The target was a DUF433 domain-containing protein from Panagrellus redivivus.

Target sequence: MSVIYQNAEDERRSRSVVFKNIRELDSDDAEERHLEDYTTVMDIIRWLGITDDIDVSAVKRTPNRAYIMVTLLSLASKDLLLDRKGWLRTEPRLQDVYIEQARSLAVVENLRRRNDRRR

Starting nanobody, numbered sequentially: EVQLVESGGGLVQAGDSLRLSCTASGRTDYIRYTAWFRQAPGKEREFVSVIKLSTGSTDYADSVRGRFSISADSAKNTVYLQMNSLKPEDTAVYYCAVSLFALIRNTRSESEYDHWGQGTQVTVSS

All structures and binding effects described here were predicted by computation, and none was measured.

The first trial put arginine in place of the binder's Tyr33, valine in place of Phe101 and asparagine in place of Arg105: predicted binding worsened greatly. Tyr33 in CDR1 had hydrogen-bonded to target Glu36, while in CDR3 Phe101 had rested against target Asp43, Trp47, Arg93 and Leu94, and Arg105 against target Arg23. The variant could not be placed reliably, and the starting design remained the running best.

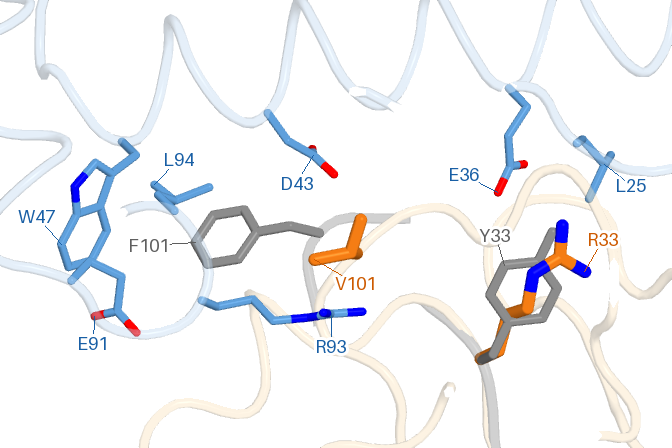
Valine in place of Phe101 and arginine in place of Tyr33, overlaid on the earlier pose, with old side chains gray, new ones orange and target residues, including Glu36 and Trp47, blue. These views use one predicted model apiece and draw its polar contacts as dashes; the description keeps to bonds found in a majority of the models.

Once the binder had glutamine in place of both Ser54 and Ser111, and aspartate in place of Glu112, the modelled interaction was strengthened. Ser54 in CDR2 had lacked a steady partner, whereas the longer glutamine packed against and hydrogen-bonded to target Thr39. In CDR3, position 111 stayed unengaged, Asp112 preserved the salt bridge to target Arg23, and Phe101 gained contact with target Glu91. All three substitutions were carried forward.

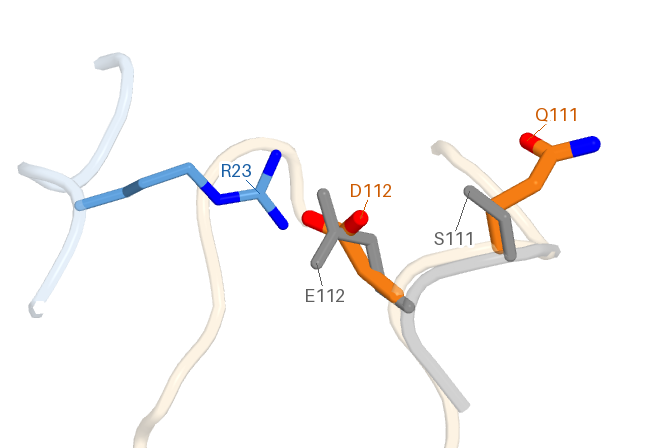
Aspartate in place of Glu112 and glutamine in place of Ser111, with target Arg23.

For the variant with valine in place of Ile31, arginine in place of Lys52 and threonine in place of Ser109, predicted binding was essentially unchanged. Arg52 kept the positive charge that paired with target Glu36 and also touched target Leu35, while positions 31 and 109 made no lasting contact. The running best was retained.

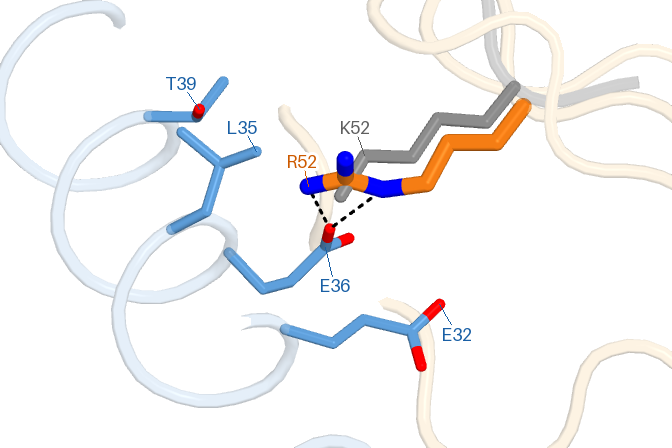
Arginine in place of Lys52, with target Leu35 and Glu36.

Against the running best, a design with isoleucine in place of Phe101, proline in place of Ile104 and threonine in place of Ser109 was computed to be far worse and was dropped. No dependable pose emerged. A β-branched residue may have fitted poorly where the ring had met target Trp47 and Leu94, or proline may have distorted CDR3.

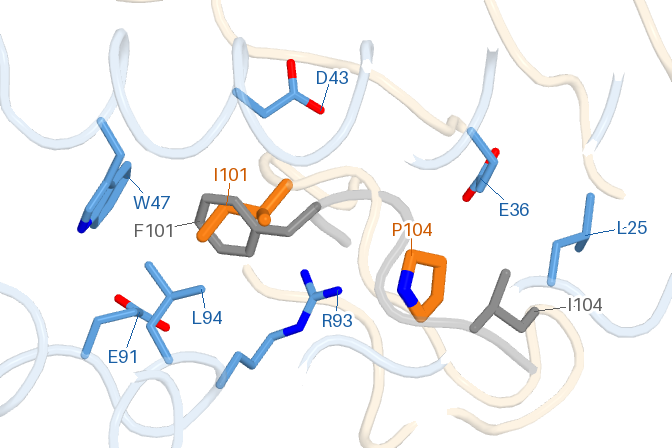
Isoleucine in place of Phe101 and proline in place of Ile104, with target Leu25, Trp47 and Leu94.

The fifth trial placed histidine in place of both Tyr33 and Phe101, and tryptophan in place of Leu103: predicted binding fell sharply. The binder shifted, with Trp103 lying against target Asp43, Ile44, Trp47 and Leu94, partly where Phe101 had been. His101 only grazed the target, and His33 lost the hydrogen bond to target Glu36. The new packing apparently did not offset these losses, and nothing was kept.

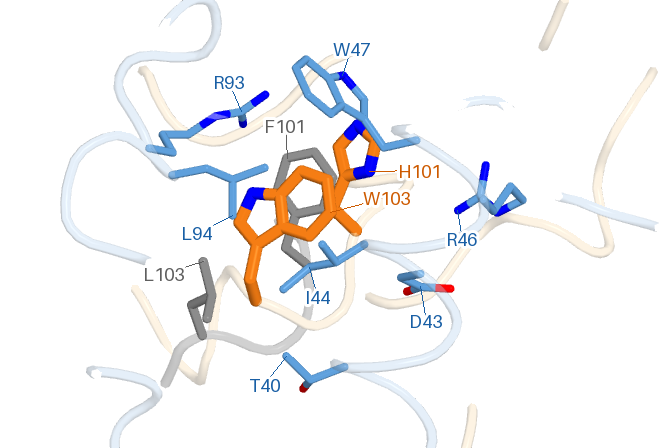
Tryptophan in place of Leu103 and histidine in place of Phe101, with target Ile44, Trp47 and Leu94.

With histidine in place of Tyr30, asparagine in place of Tyr33, tyrosine in place of Phe101 and glycine in place of Ala102, the modelled interaction was severely undermined. Binder Tyr30 and Phe101 had both leaned on target Trp47, and Ala102 on target Thr39. The variant lacked a credible pose, leaving the cause unresolved, and was discarded.

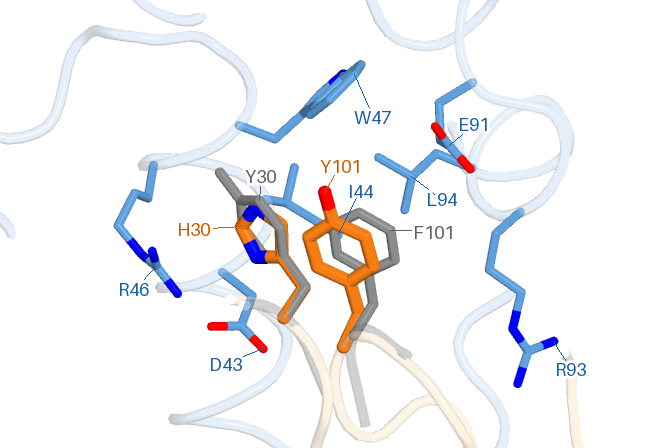
Tyrosine in place of Phe101 and histidine in place of Tyr30, overlaid on the earlier pose, with target Arg46 and Trp47.

For the variant with serine in place of Tyr30, isoleucine in place of Tyr33, arginine in place of Ala102 and histidine in place of Asn106, expected binding deteriorated greatly. It too had no reliable pose and was set aside. The backbone of Ala102 had hydrogen-bonded to target Thr40, so arginine may have been crowded there, although the tyrosine contacts were also removed.

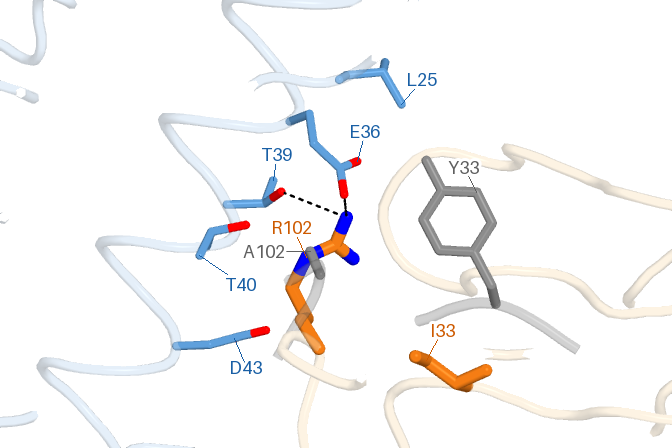
Arginine in place of Ala102 and isoleucine in place of Tyr33, with target Glu36, Thr39 and Thr40.

Relative to the running best, a design with arginine in place of Lys52, isoleucine in place of Leu103 and aspartate in place of Asn106 was predicted to be far better. Arg52 still paired with target Glu36, Ile103 packed against target Thr40 and Arg93, and Asp106 had no steady partner. The pose shifted, exchanging CDR1 hydrogen bonds for ones from the CDR3 backbone, at Leu100 to target Arg46 and at Ala102 to target Asp43. Better seating of CDR3 may explain the gain, and all three substitutions were carried forward.

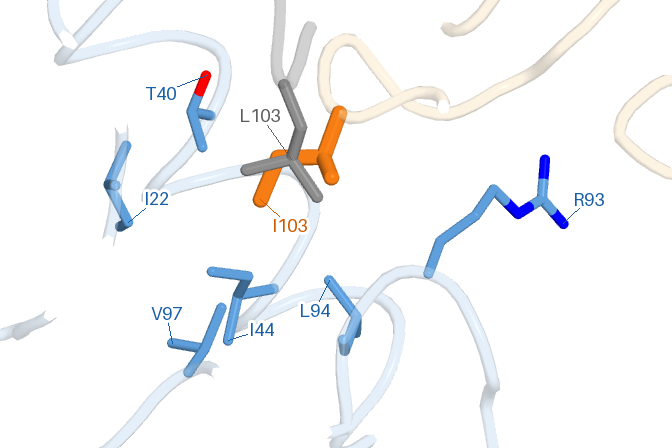
Isoleucine in place of Leu103, with target Ile22, Thr40 and Arg93.

The ninth trial combined valine in place of Ile31, proline in place of Ile104 and threonine in place of Ser109: predicted binding worsened greatly, and none was kept. Ile104 had only brushed the target, whereas Pro104 met target Arg23, Glu24, Leu25 and Glu36. However, the binder moved and Leu100 lost its bond to target Arg46. Since the other two substitutions had been tolerated in the third trial, the rigid proline was the likeliest cause.

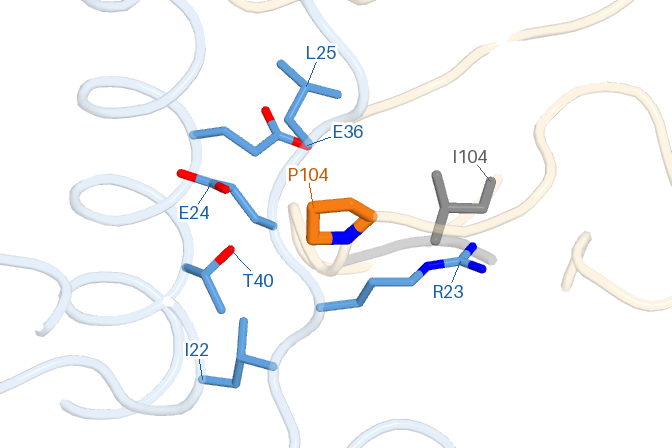
Proline in place of Ile104, with the old binder overlaid on the new pose beside target Arg23, Glu24 and Leu25.

Once arginine stood in place of both Tyr30 and Gln54, asparagine in place of Ser99 and glycine in place of Ala102, the modelled interaction was much weaker. Arg54 formed a salt bridge with target Glu36, but in the shifted pose CDR3 lost hydrogen bonds to target Asp43, Arg46 and Arg93. Flexible glycine may have helped loosen the loop. The running best stood.

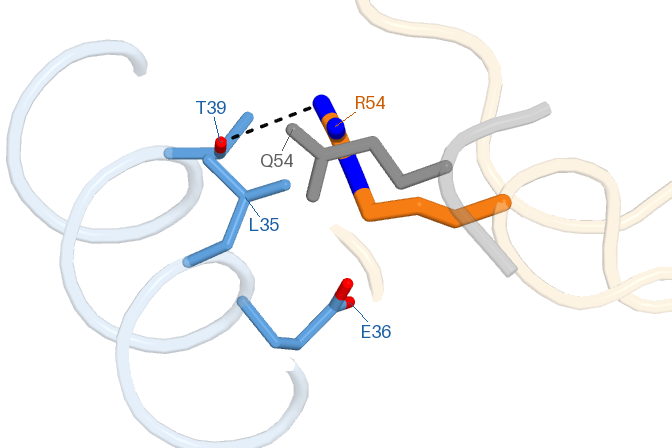
Arginine in place of Gln54, with target Glu36 and Thr39.

For the variant with lysine in place of Arg52, serine in place of Gln54, isoleucine in place of Thr55 and leucine in place of Phe101, predicted binding improved. The restored Lys52 and Ser54 held target Glu36 by a salt bridge and a hydrogen bond, and the more hydrophobic Ile55 reached target Leu25 as well as Glu32. Leu101 gave up target Trp47 and Glu91, kept Arg93 and Leu94, and added Asp43. Its neighbours Ala102 and Ile103 gained packing against target Thr40 and Leu94, respectively, suggesting a closer fit. The whole set entered the running best.

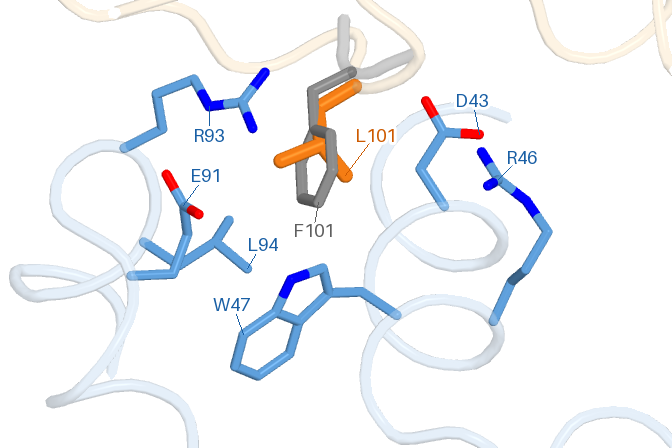
Leucine in place of Phe101, with target Asp43, Trp47, Arg93 and Leu94.

Compared with that design, one with leucine in place of both Lys52 and Ala102, tyrosine in place of Leu101 and tryptophan in place of Ile103 was computed to be far worse and was rejected. Uncharged Leu52 could not pair with target Glu36, Tyr101 left target Arg93 and Leu94, and Ser99 lost its hydrogen bond to target Arg93. Broader packing by Leu102 and Trp103 seemingly did not compensate.

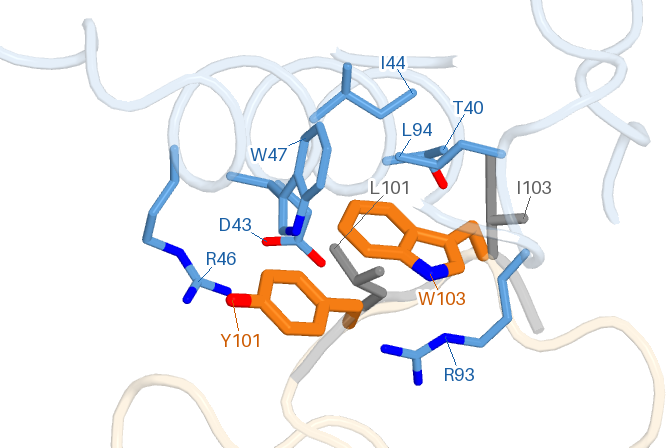
Tryptophan in place of Ile103 and tyrosine in place of Leu101, with target Asp43, Trp47 and Arg93.

The thirteenth trial introduced arginine in place of Tyr30, threonine in place of Ile55, isoleucine in place of Leu101 and tyrosine in place of Arg105: predicted binding dropped steeply. Tyr30 had lain against target Arg46, which could repel an arginine, and position 101 was again β-branched. Without a trustworthy pose these explanations remained conjecture, and the variant was abandoned.

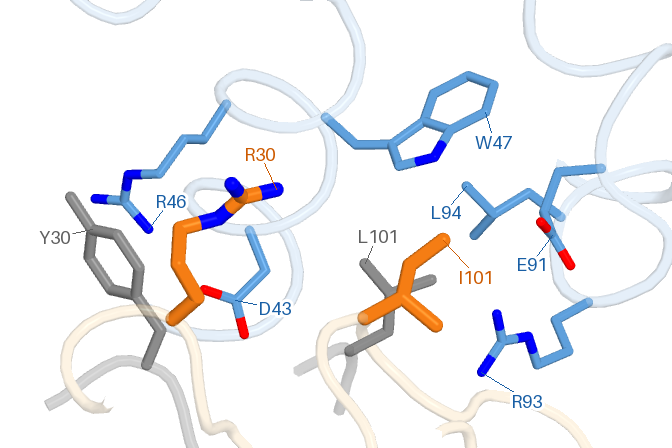
Isoleucine in place of Leu101 and arginine in place of Tyr30, with target Arg46 and Leu94.

With glutamate in place of Tyr30, threonine in place of Ile55, aspartate in place of Ala102 and tyrosine in place of Arg105, the modelled interaction was badly undermined. Aspartate would have brought negative charge close to target Asp43, and tyrosine may not have reproduced the packing of Arg105 against target Pro92 and Arg93. The pose was uncertain, and the running best was unchanged.

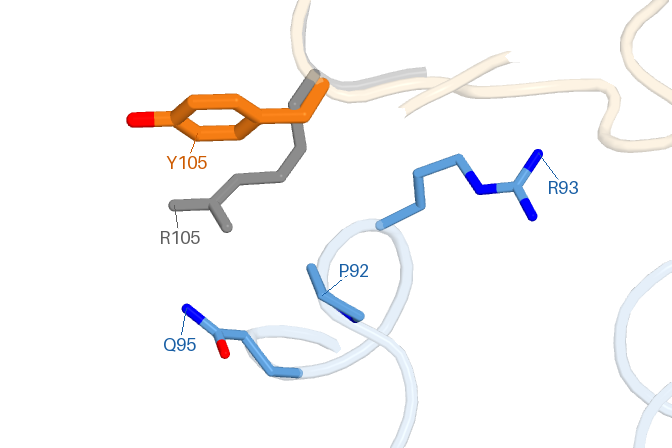
Tyrosine in place of Arg105, overlaid on the earlier pose, with target Pro92 and Arg93.

For the variant with proline in place of Leu101, methionine in place of Ala102 and serine in place of both Arg105 and Asp112, expected binding deteriorated greatly. Binder Leu101, Arg105 and Asp112 had all touched target Arg93, so the hold on that residue may have failed. No convincing complex was obtained, and nothing was retained.

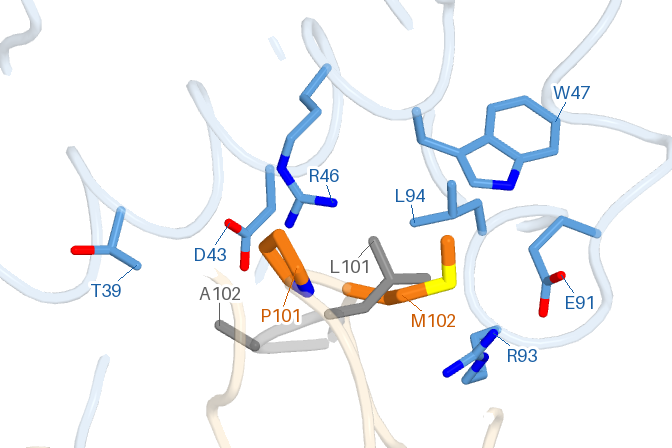
Methionine in place of Ala102 and proline in place of Leu101, overlaid on the earlier pose, with target Asp43 and Arg93.

Against the running best, a design with lysine in place of Ser54, aspartate in place of both Ser99 and Ile103, and glutamate in place of Asp112 was predicted to be far worse. It could not be positioned with confidence and was dropped. Ile103 had packed against target Ile22, Thr40, Arg93 and Leu94, a partly hydrophobic site where burying a carboxylate would probably be costly.

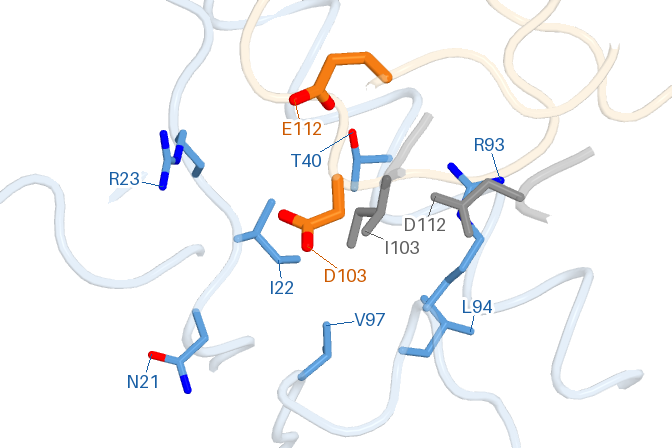
Aspartate in place of Ile103 and glutamate in place of Asp112, with target Ile22, Arg93 and Leu94.

The seventeenth trial put lysine in place of Ser54, tyrosine in place of Leu101 and tryptophan in place of Arg105: predicted binding worsened greatly. The bulky rings may have crowded target Arg93, or lysine may have disturbed CDR2 beside target Glu36, but no reliable pose was available to decide. None was adopted.

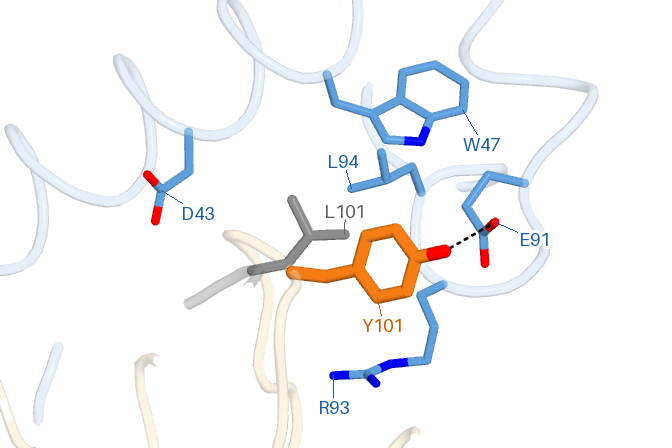
Tyrosine in place of Leu101, with target Trp47, Arg93 and Leu94.

Once serine stood in place of both Tyr30 and Asp112, and lysine in place of Arg105, the modelled interaction was weakened. Lys105 bonded to the backbone of target Pro92 and formed a salt bridge with target Asp96. However, Ser30 scarcely reached target Arg46, and Ser112 kept its backbone bond to target Arg93 without the packing. CDR2 also lost contacts with target Glu32 and Glu36, and the running best was kept.

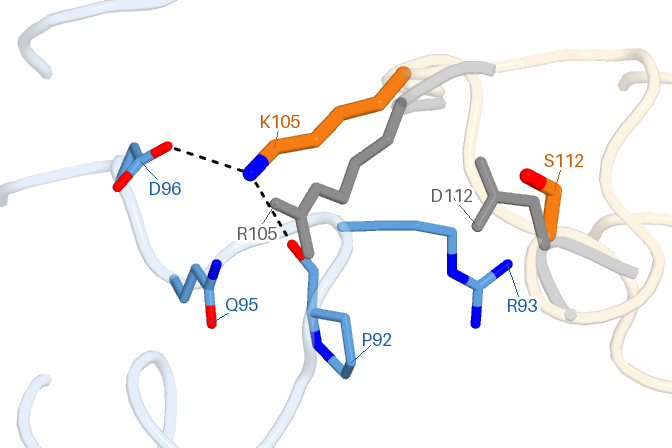
Lysine in place of Arg105 and serine in place of Asp112, with target Pro92, Arg93 and Asp96.

The best design overall came from the eleventh trial and was predicted to bind far better than the start. It carried isoleucine in place of Thr55 and Leu103, leucine in place of Phe101, aspartate in place of Asn106 and Glu112, and glutamine in place of Ser111.

Final sequence: EVQLVESGGGLVQAGDSLRLSCTASGRTDYIRYTAWFRQAPGKEREFVSVIKLSIGSTDYADSVRGRFSISADSAKNTVYLQMNSLKPEDTAVYYCAVSLLAIIRDTRSEQDYDHWGQGTQVTVSS

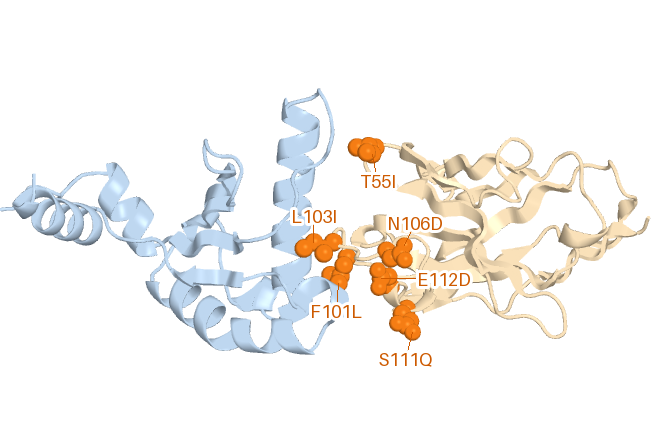
The final complex, with the target pale blue, the binder pale orange and side chains that differ from the start as orange spheres.

Because substitutions came in groups, preferences at single positions remained inferences. The predictions favored a compact hydrophobic stretch in CDR3, with leucine at 101, alanine at 102 and isoleucine at 103 covering target Ile22, Thr40, Arg93 and Leu94, and the loop backbone bonded to target Asp43 and Arg46. Binder Ser99, Arg105, Asp112 and Asp114 surrounded target Arg93, with Asp114 supplying a salt bridge. Elsewhere, the predictions favored a positive charge at 52 and a neutral hydrogen-bond donor at 54 for target Glu36, and isoleucine at 55 for target Leu25. CDR1 fared best with Tyr30 and Tyr33 intact, while Arg32, never varied, paired with target Asp43. They disfavored designs with β-branched or polar residues at 101, proline at 101 or 104, any tested replacement of Ala102 or Arg105, and tryptophan or aspartate at 103.